# Designing a minibinder for the DRBM domain of Helicobacter pylori ribonuclease 3

The target is the double-stranded RNA-binding (DRBM) domain of ribonuclease 3 from Helicobacter pylori. The binding site covers a face of its β-sheet and the edge of a neighbouring helix, with a mix of hydrophobic, polar and charged side chains.

Target sequence: DYKTALQELTQAQFCVIPTYQLLQEKGPDHHKEFEMALYIQDKMYATAKGKSKKEAEQQCAYYALQKLKE

Starting binder, 90 residues: SEEEIRELTEELIALAEELKEILRKASEKSQVYYYKEYSEIAKEIIRKFGLSEEEKEEAKRRAKEYFAEDEKEDYNFVMIQFIDNVVSSV

Predicted complex (target, then binder):
């Protein structure tokens, strides 16, 4: 679970937890697409799209983990 | 055409550079607002060019590469994602 892994990493290394903000949702109710932004220490770290908020958040967390691992 | 690919690439880069400056300085609420606004502007620009999928992919690759060349610059990673998201949405 990328969101859980990211939270553990940021707590251990920076003593903060990540937060997520909805950027937009679009499409008809049965084909919704969500775009989310991930923030760490008040800095926008990643954005991503998904078919649900949770999916987009997981993708954001994946991107942030990739960046933080270097 | 090559000229259109180059022009779209330049417009995407310019728009992303403007957004990057906003992200550096604005409050979180303003950052969210402008990211959304700039996304819609970018999509409209892409639609106006009317390029093939192959041509759009090339413009996307070039614009992303521009920001990847200075990986130490804050927010360049977010700009790469911005470009990817707006091109894929059209």
């Amino acid at each position: 679970d990328y969101k859980t892994a990211l939270q553990e990493l940021t707590q251990a290394q920076f003593c903060v937890i990540p937060t997520y903000q909805l950027l937009q949702e679009k499409g008809p109710d049965h084909h919704k697409e969500f775009e989310m932004a991930l923030y760490i220490q008040d800095k926008m770290y990643a954005t991503a799209k998904g078919k649900s908020k949770k999916e987009a958040e997981q993708q954001c967390a994946y991107y942030a983990l990739q960046k933080l691992k270097e | 055409s090559e000229e259109e690919i180059r022009e779209l690439t330049e417009e995407l880069i310019a728009l992303a550079e403007e957004l990057k400056e906003i992200l550096r300085k604005a409050s979180e609420k303003s950052q969210v607002y402008y990211y959304k606004e700039y996304s819609e502007i970018a999509k409209e620009i892409i639609r106006k060019f009317g390029l093939s999928e192959e041509e759009k992919e090339e413009a996307k690759r070039r614009a992303k590469e521009y920001f990847a060349e200075d990986e130490k610059e804050d927010y360049n990673f977010v700009m790469i994602q911005f470009i990817d998201n707006v091109v894929s949405s059209v």

The binder meets this site mainly through helix 2, helix 4 and the loop leading into helix 4. All structures and outcomes here are computed predictions, with no experimental check. Each variant makes one change to the best design so far and is compared with it.

## Helices 2 and 4 against the sheet

The first variant is Gln81Trp, in helix 4. The binder's glutamine rests on target Ala46 and hydrogen bonds to the backbone of target Thr47. Applied to this binder, the change is predicted to be detrimental to binding. The complex cannot be modelled reliably, so the cause is uncertain, but the large indole may not fit so close to the strand.

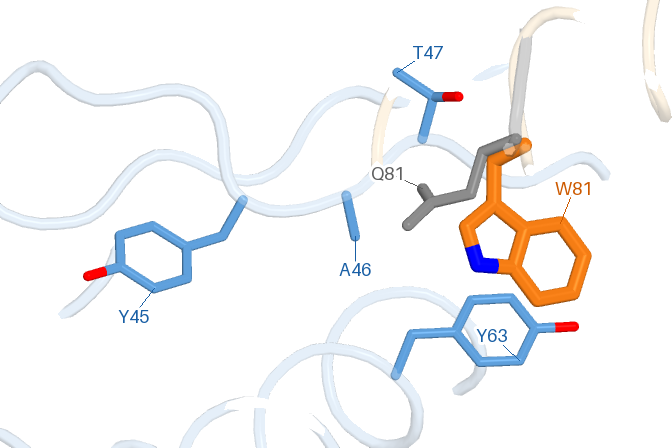
Gln81Trp near target Tyr45, Ala46, Thr47 and Tyr63, with the old side chain gray, the new one orange and target residues blue. Each close-up shows one of several predicted models, with close polar atoms joined by dashes; the text follows the consensus of the predictions, so the two can differ.

Gln31His alters a helix 2 residue that lies against target Tyr39 and hydrogen bonds to it. With this change, the complex is expected to be about as stable as before. Histidine keeps both interactions and also reaches target Met44, apparently an even trade for glutamine. The starting design is retained.

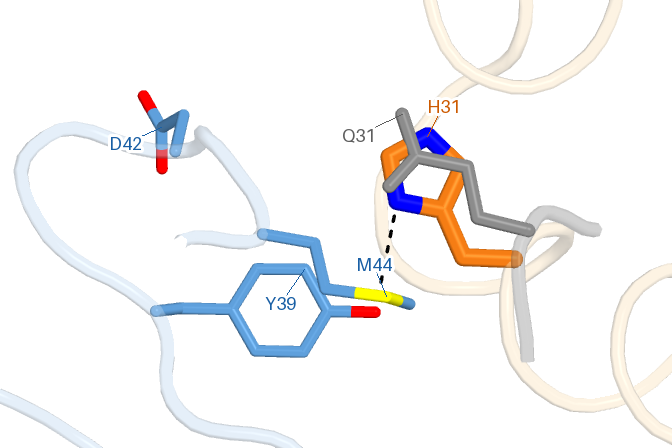
Gln31His with target Tyr39, Asp42 and Met44.

Gln31Phe replaces the same partner of target Tyr39 with a nonpolar ring. Predicted affinity decreases, and no dependable binding arrangement emerges. Unlike glutamine and histidine, phenylalanine cannot hydrogen bond to the tyrosine, which may be the reason.

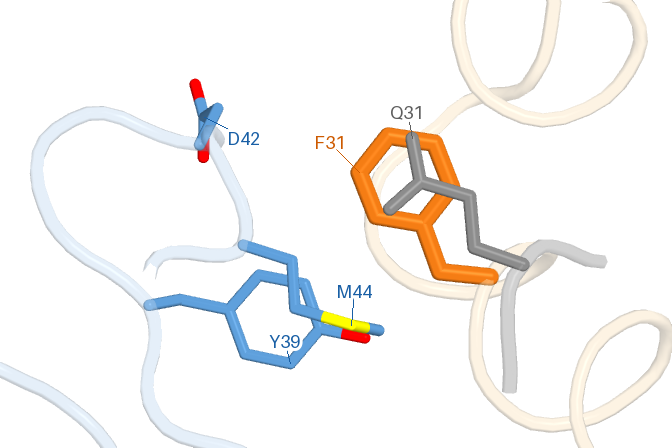
Gln31Phe with target Tyr39, Asp42 and Met44.

Further along helix 2, Lys36Gln changes a side chain that leans on target Leu23. Modelled binding by this variant resembles that of the best design so far. Glutamine keeps the contact and adds a hydrogen bond to that leucine's backbone, while binder Glu40 forms one with target Gln24. Exposed hydrogen bonds compete with water, which could explain the lack of gain. Lys36 stays.

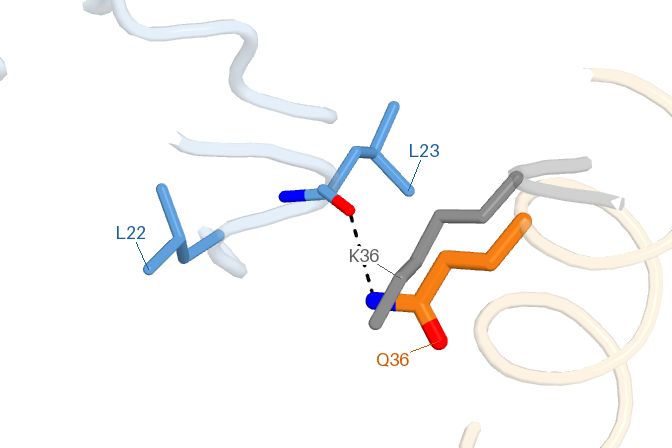
Lys36Gln beside target Leu22 and Leu23.

## The rim of the interface

Glu71Leu falls in the binder's loop, where the glutamate has no lasting contact with the target. The change makes no appreciable difference to predicted binding. Leucine only grazes target Lys67, probably burying too little surface to matter, and is not adopted.

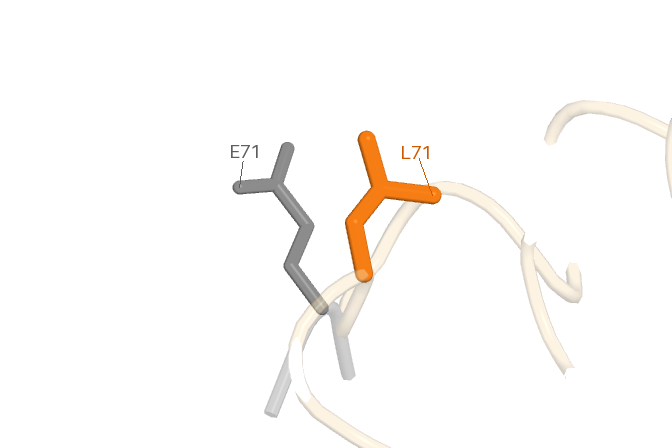
Glu71Leu, with no target residue near enough to draw.

Glu40Leu replaces a helix 2 residue that just brushes target Gln24. It is predicted to be neutral for binding. The leucine finds no regular partner, so it seems that little is lost or gained, and Glu40 remains.

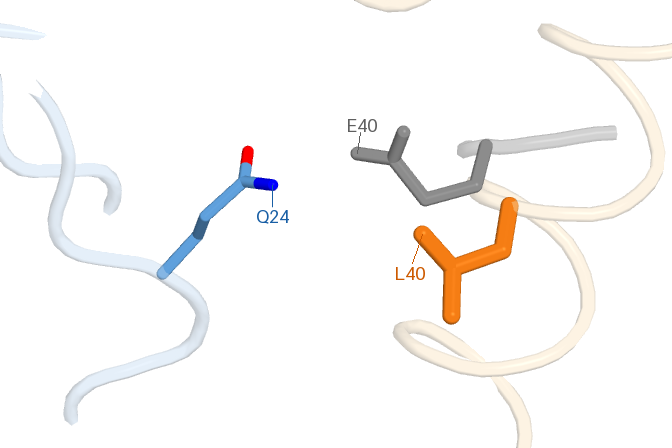
Glu40Leu near target Gln24.

## The central strand and helix 2

Gln81His returns to the binder glutamine that touches target Ala46 and the Thr47 backbone. With this change, the modelled complex is much more stable. Histidine preserves the backbone hydrogen bond and packs against target Ala46, Thr47 and Tyr63. Binder Phe77 now also meets target Tyr45, and binder Glu28 settles against target Gln21, no longer close to the like charge of target Asp42. A compact, flat, polar ring appears to fill this space while still satisfying the backbone. The His81 variant becomes the best design so far.

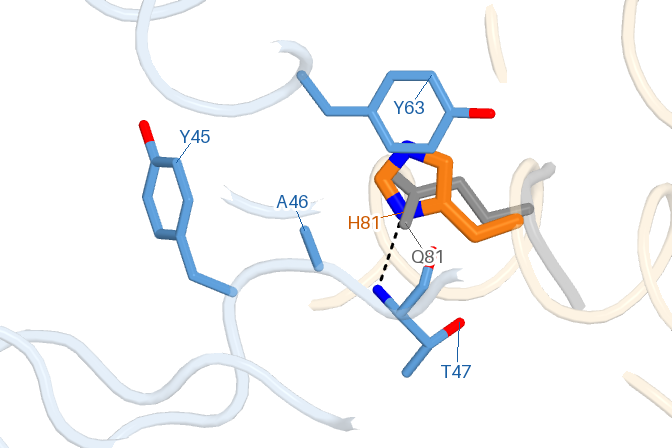
Gln81His among target Tyr45, Ala46, Thr47 and Tyr63.

Glu37Ala shortens a helix 2 side chain that makes no consistent contact with the target. Predicted affinity falls sharply. Alanine makes no contact either, and binder Tyr35 stops packing against target Glu35. These contacts do not account for so large an effect.

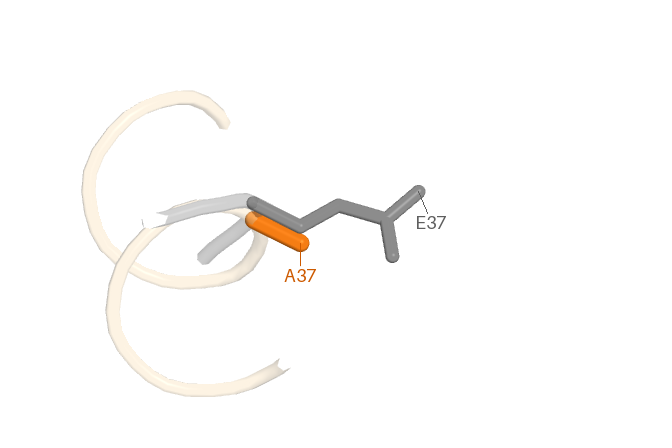
Glu37Ala, with no target residue within drawing range.

Gln31His is now tested alongside His81, again replacing the binder's hydrogen bond partner for target Tyr39. Computed binding trails that of the best design so far. Histidine keeps the bond and packs on target Tyr39 and Met44, but binder Glu28 loses its hydrogen bond to target Gln21. The ring may shift this end of helix 2. A change that is neutral in one background can evidently carry a cost in another.

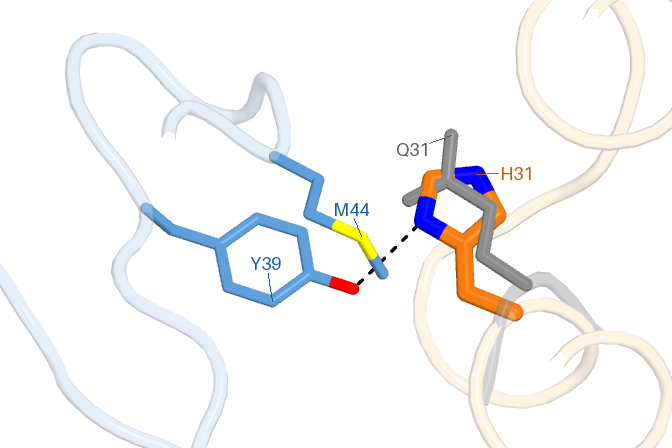
Gln31His with target Tyr39 and Met44.

## Helix 4 from end to end

His81Leu replaces the binder ring that contacts target Ala46, Thr47 and Tyr63 and bonds to the Thr47 backbone. It makes predicted binding much weaker. Leucine still touches Ala46 and Tyr63 but loses Thr47, and binder Tyr35 loses its hydrogen bond and packing with target Glu35. Hydrophobic bulk alone seems insufficient here, probably because it leaves a polar backbone group without a partner.

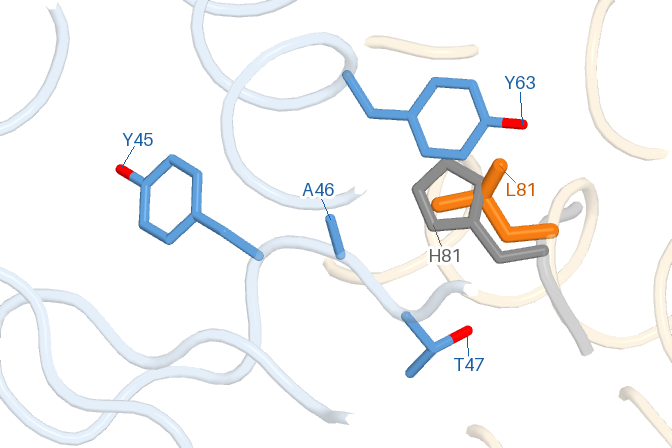
His81Leu among target Tyr45, Ala46, Thr47 and Tyr63.

Val78Phe enlarges a binder side chain that sits on target Met44 and Tyr45. The change is predicted to be highly detrimental to binding, and the variant has no well-defined placement on the target. Helix and strand plausibly lie too close here to admit a phenyl ring.

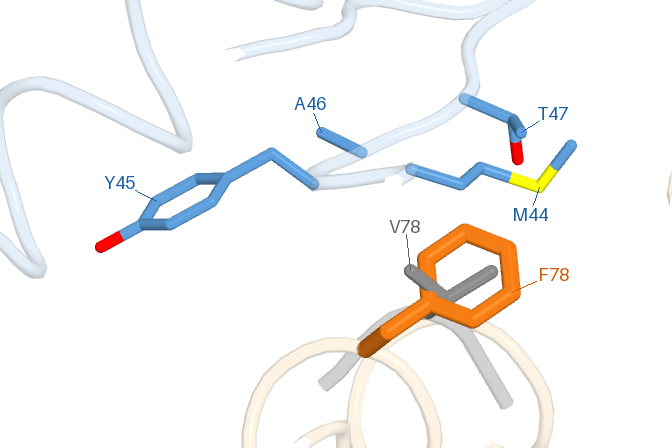
Val78Phe facing target Met44, Tyr45, Ala46 and Thr47.

Phe77Lys changes the binder residue nestled against target Tyr45, Tyr63 and Lys67. With lysine there, the complex is expected to be far less stable. No trustworthy structure is obtained, but the chemistry suggests a reason: the change removes a ring from an aromatic patch and puts a positive charge near the target's own lysine.

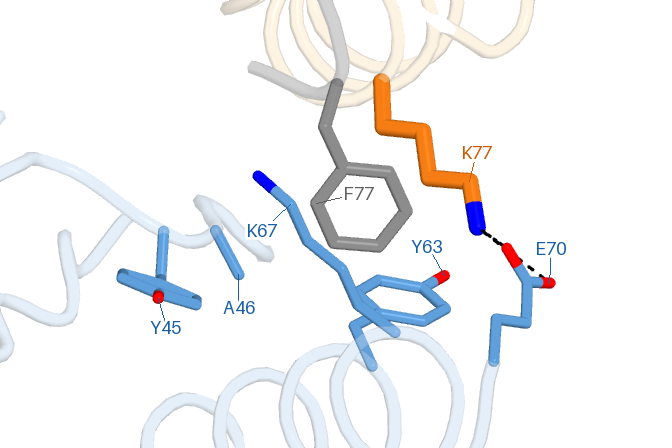
Phe77Lys with target Tyr45, Ala46, Tyr63, Lys67 and Glu70.

Near the binder's C-terminus, Ser89Arg replaces a serine that hydrogen bonds to target Lys49. Predicted affinity decreases greatly. Arginine establishes no stable contact, and binder Ser88 also loses its bond to Lys49. Small hydroxyl side chains can accept hydrogen bonds from lysine, whereas a long, positive one is likely to be repelled.

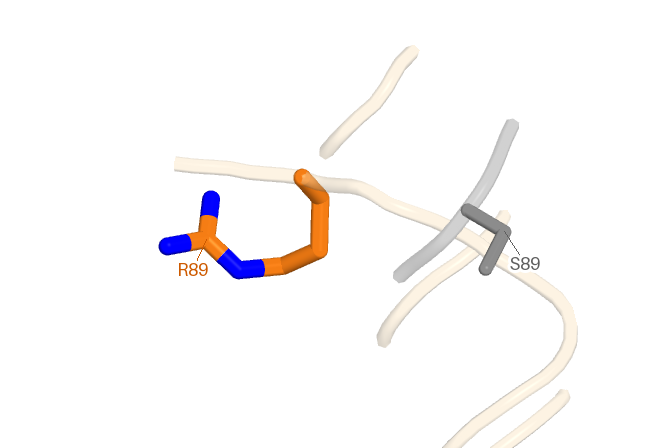
Ser89Arg, with the old binder laid onto the new pose and no target residue close enough to show.

## Helix 2 and the loop

Ser39Asn alters a binder residue in helix 2 that makes only glancing contact with target Gln24. Modelled binding falls far behind that of the best design so far, and the position of the binder becomes uncertain. So slight an original contact does not explain this, though asparagine may be too large for the space or suit the helix less well.

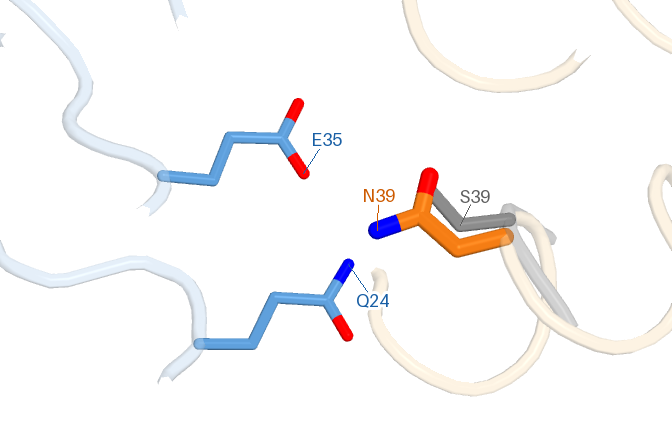
Ser39Asn near target Gln24 and Glu35, with the variant laid onto the earlier design's pose.

Asp74Glu lengthens the binder loop residue that forms a salt bridge with target Lys43. The change makes predicted binding stronger. The salt bridge persists, and binder Val78 extends its packing to target Ala46 and Thr47, although binder Tyr35 no longer packs against target Glu35. The extra methylene may let the charges pair while helix 4 sits more snugly on the strand. This variant, with Glu74 and His81, is now the best design so far.

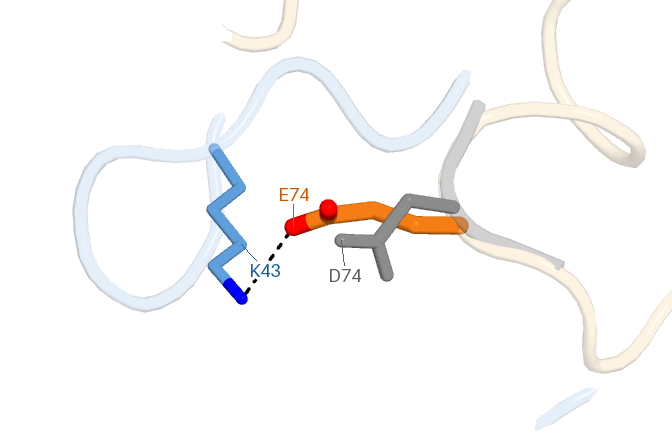
Asp74Glu opposite target Lys43.

Val32Pro changes a helix 2 residue that rests on target Leu23. It is predicted to be very harmful to binding. Proline touches target Leu23 and Gln21, but binder Glu28 loses its hold on Gln21 and comes near target Asp42, while the binder's own Leu23 leaves target Met44. Proline lacks the backbone NH used in helical hydrogen bonding, so it probably distorts helix 2 and displaces these residues.

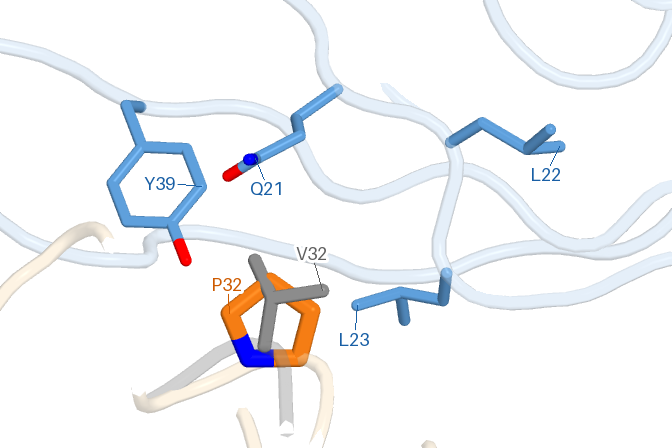
Val32Pro with target Gln21, Leu22, Leu23 and Tyr39.

## Helix 4 and the loop

His81Gln restores the starting residue, now alongside Glu74, in place of the ring that packs on target Ala46, Thr47 and Tyr63. The resulting complex is computed to be much less stable. Glutamine keeps the backbone hydrogen bond and touches Ala46 and Tyr63, but does not pack on Thr47. Binder Phe77 loses target Tyr45, binder Val78 loses target Ala46, and a salt bridge between binder Glu71 and target Lys67 disappears. The hydrogen bond alone thus seems insufficient, with histidine's shape helping to seat its neighbours.

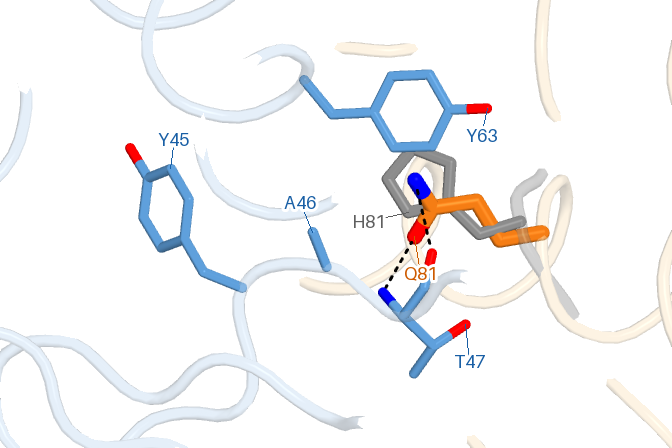
His81Gln among target Tyr45, Ala46, Thr47 and Tyr63.

Glu74Met puts an uncharged side chain in place of the binder's salt bridge partner for target Lys43. Predicted affinity drops steeply. Methionine lies against target Tyr45 instead, binder Tyr75 leaves target Met44, and binder Glu71 no longer pairs with target Lys67. Since aspartate and glutamate both reach Lys43, the negative charge probably anchors the loop.

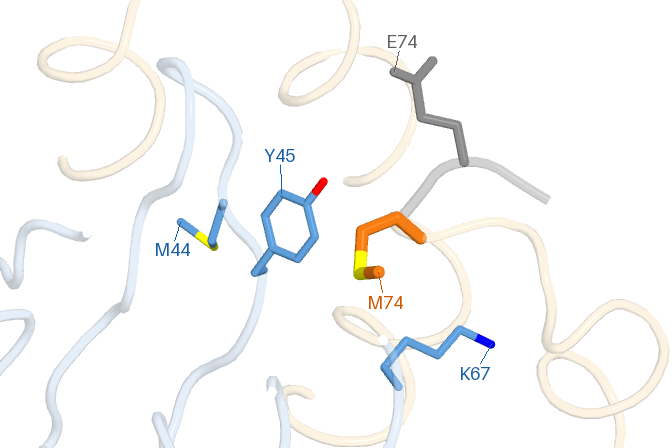
Glu74Met near target Met44, Tyr45 and Lys67, with the old binder laid onto the new pose.

## The resulting complex

The best design overall carries Asp74Glu and Gln81His. It is predicted to bind far better than the starting design, and its interface is modelled with confidence.

Final binder: SEEEIRELTEELIALAEELKEILRKASEKSQVYYYKEYSEIAKEIIRKFGLSEEEKEEAKRRAKEYFAEDEKEEYNFVMIHFIDNVVSSV

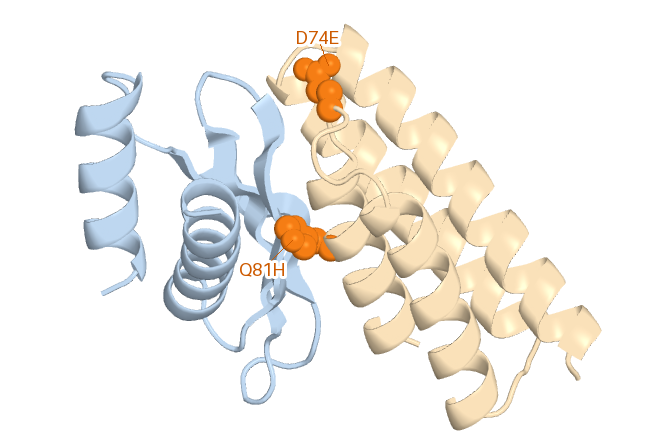
The whole final complex, with the target pale blue, the binder pale orange and the side chains that differ from the start as orange spheres.

## What the target wants from a binder

The predictions favor a close fit of helix 4 along the target strand from Met44 to Thr47. At binder position 81 they prefer histidine, which combines ring packing with a backbone hydrogen bond, over glutamine, leucine or tryptophan. Position 78 suits a compact hydrophobic residue such as valine, and position 77 an aromatic ring against target Tyr45 and Tyr63.

Target lysines flank this core and favor acidic or small polar partners. Binder position 74 does best with glutamate opposite target Lys43, and binder Ser88 and Ser89 hydrogen bond to target Lys49.

On helix 2, the predictions favor glutamine at position 31 for target Tyr39 and valine at position 32 for target Leu23. Binder Tyr35 and Asn85 both hydrogen bond to target Glu35 and Thr47, though neither is tested by a change.

The changes to avoid are bulky rings at binder positions 78 and 81, positive charges at 77 and 89, loss of the acid at 74, and proline within helix 2. Leucine at the rim brings no predicted gain. Binder Glu37 and Ser39 are best kept, since changing either carries a large predicted cost despite little or no direct contact with the target.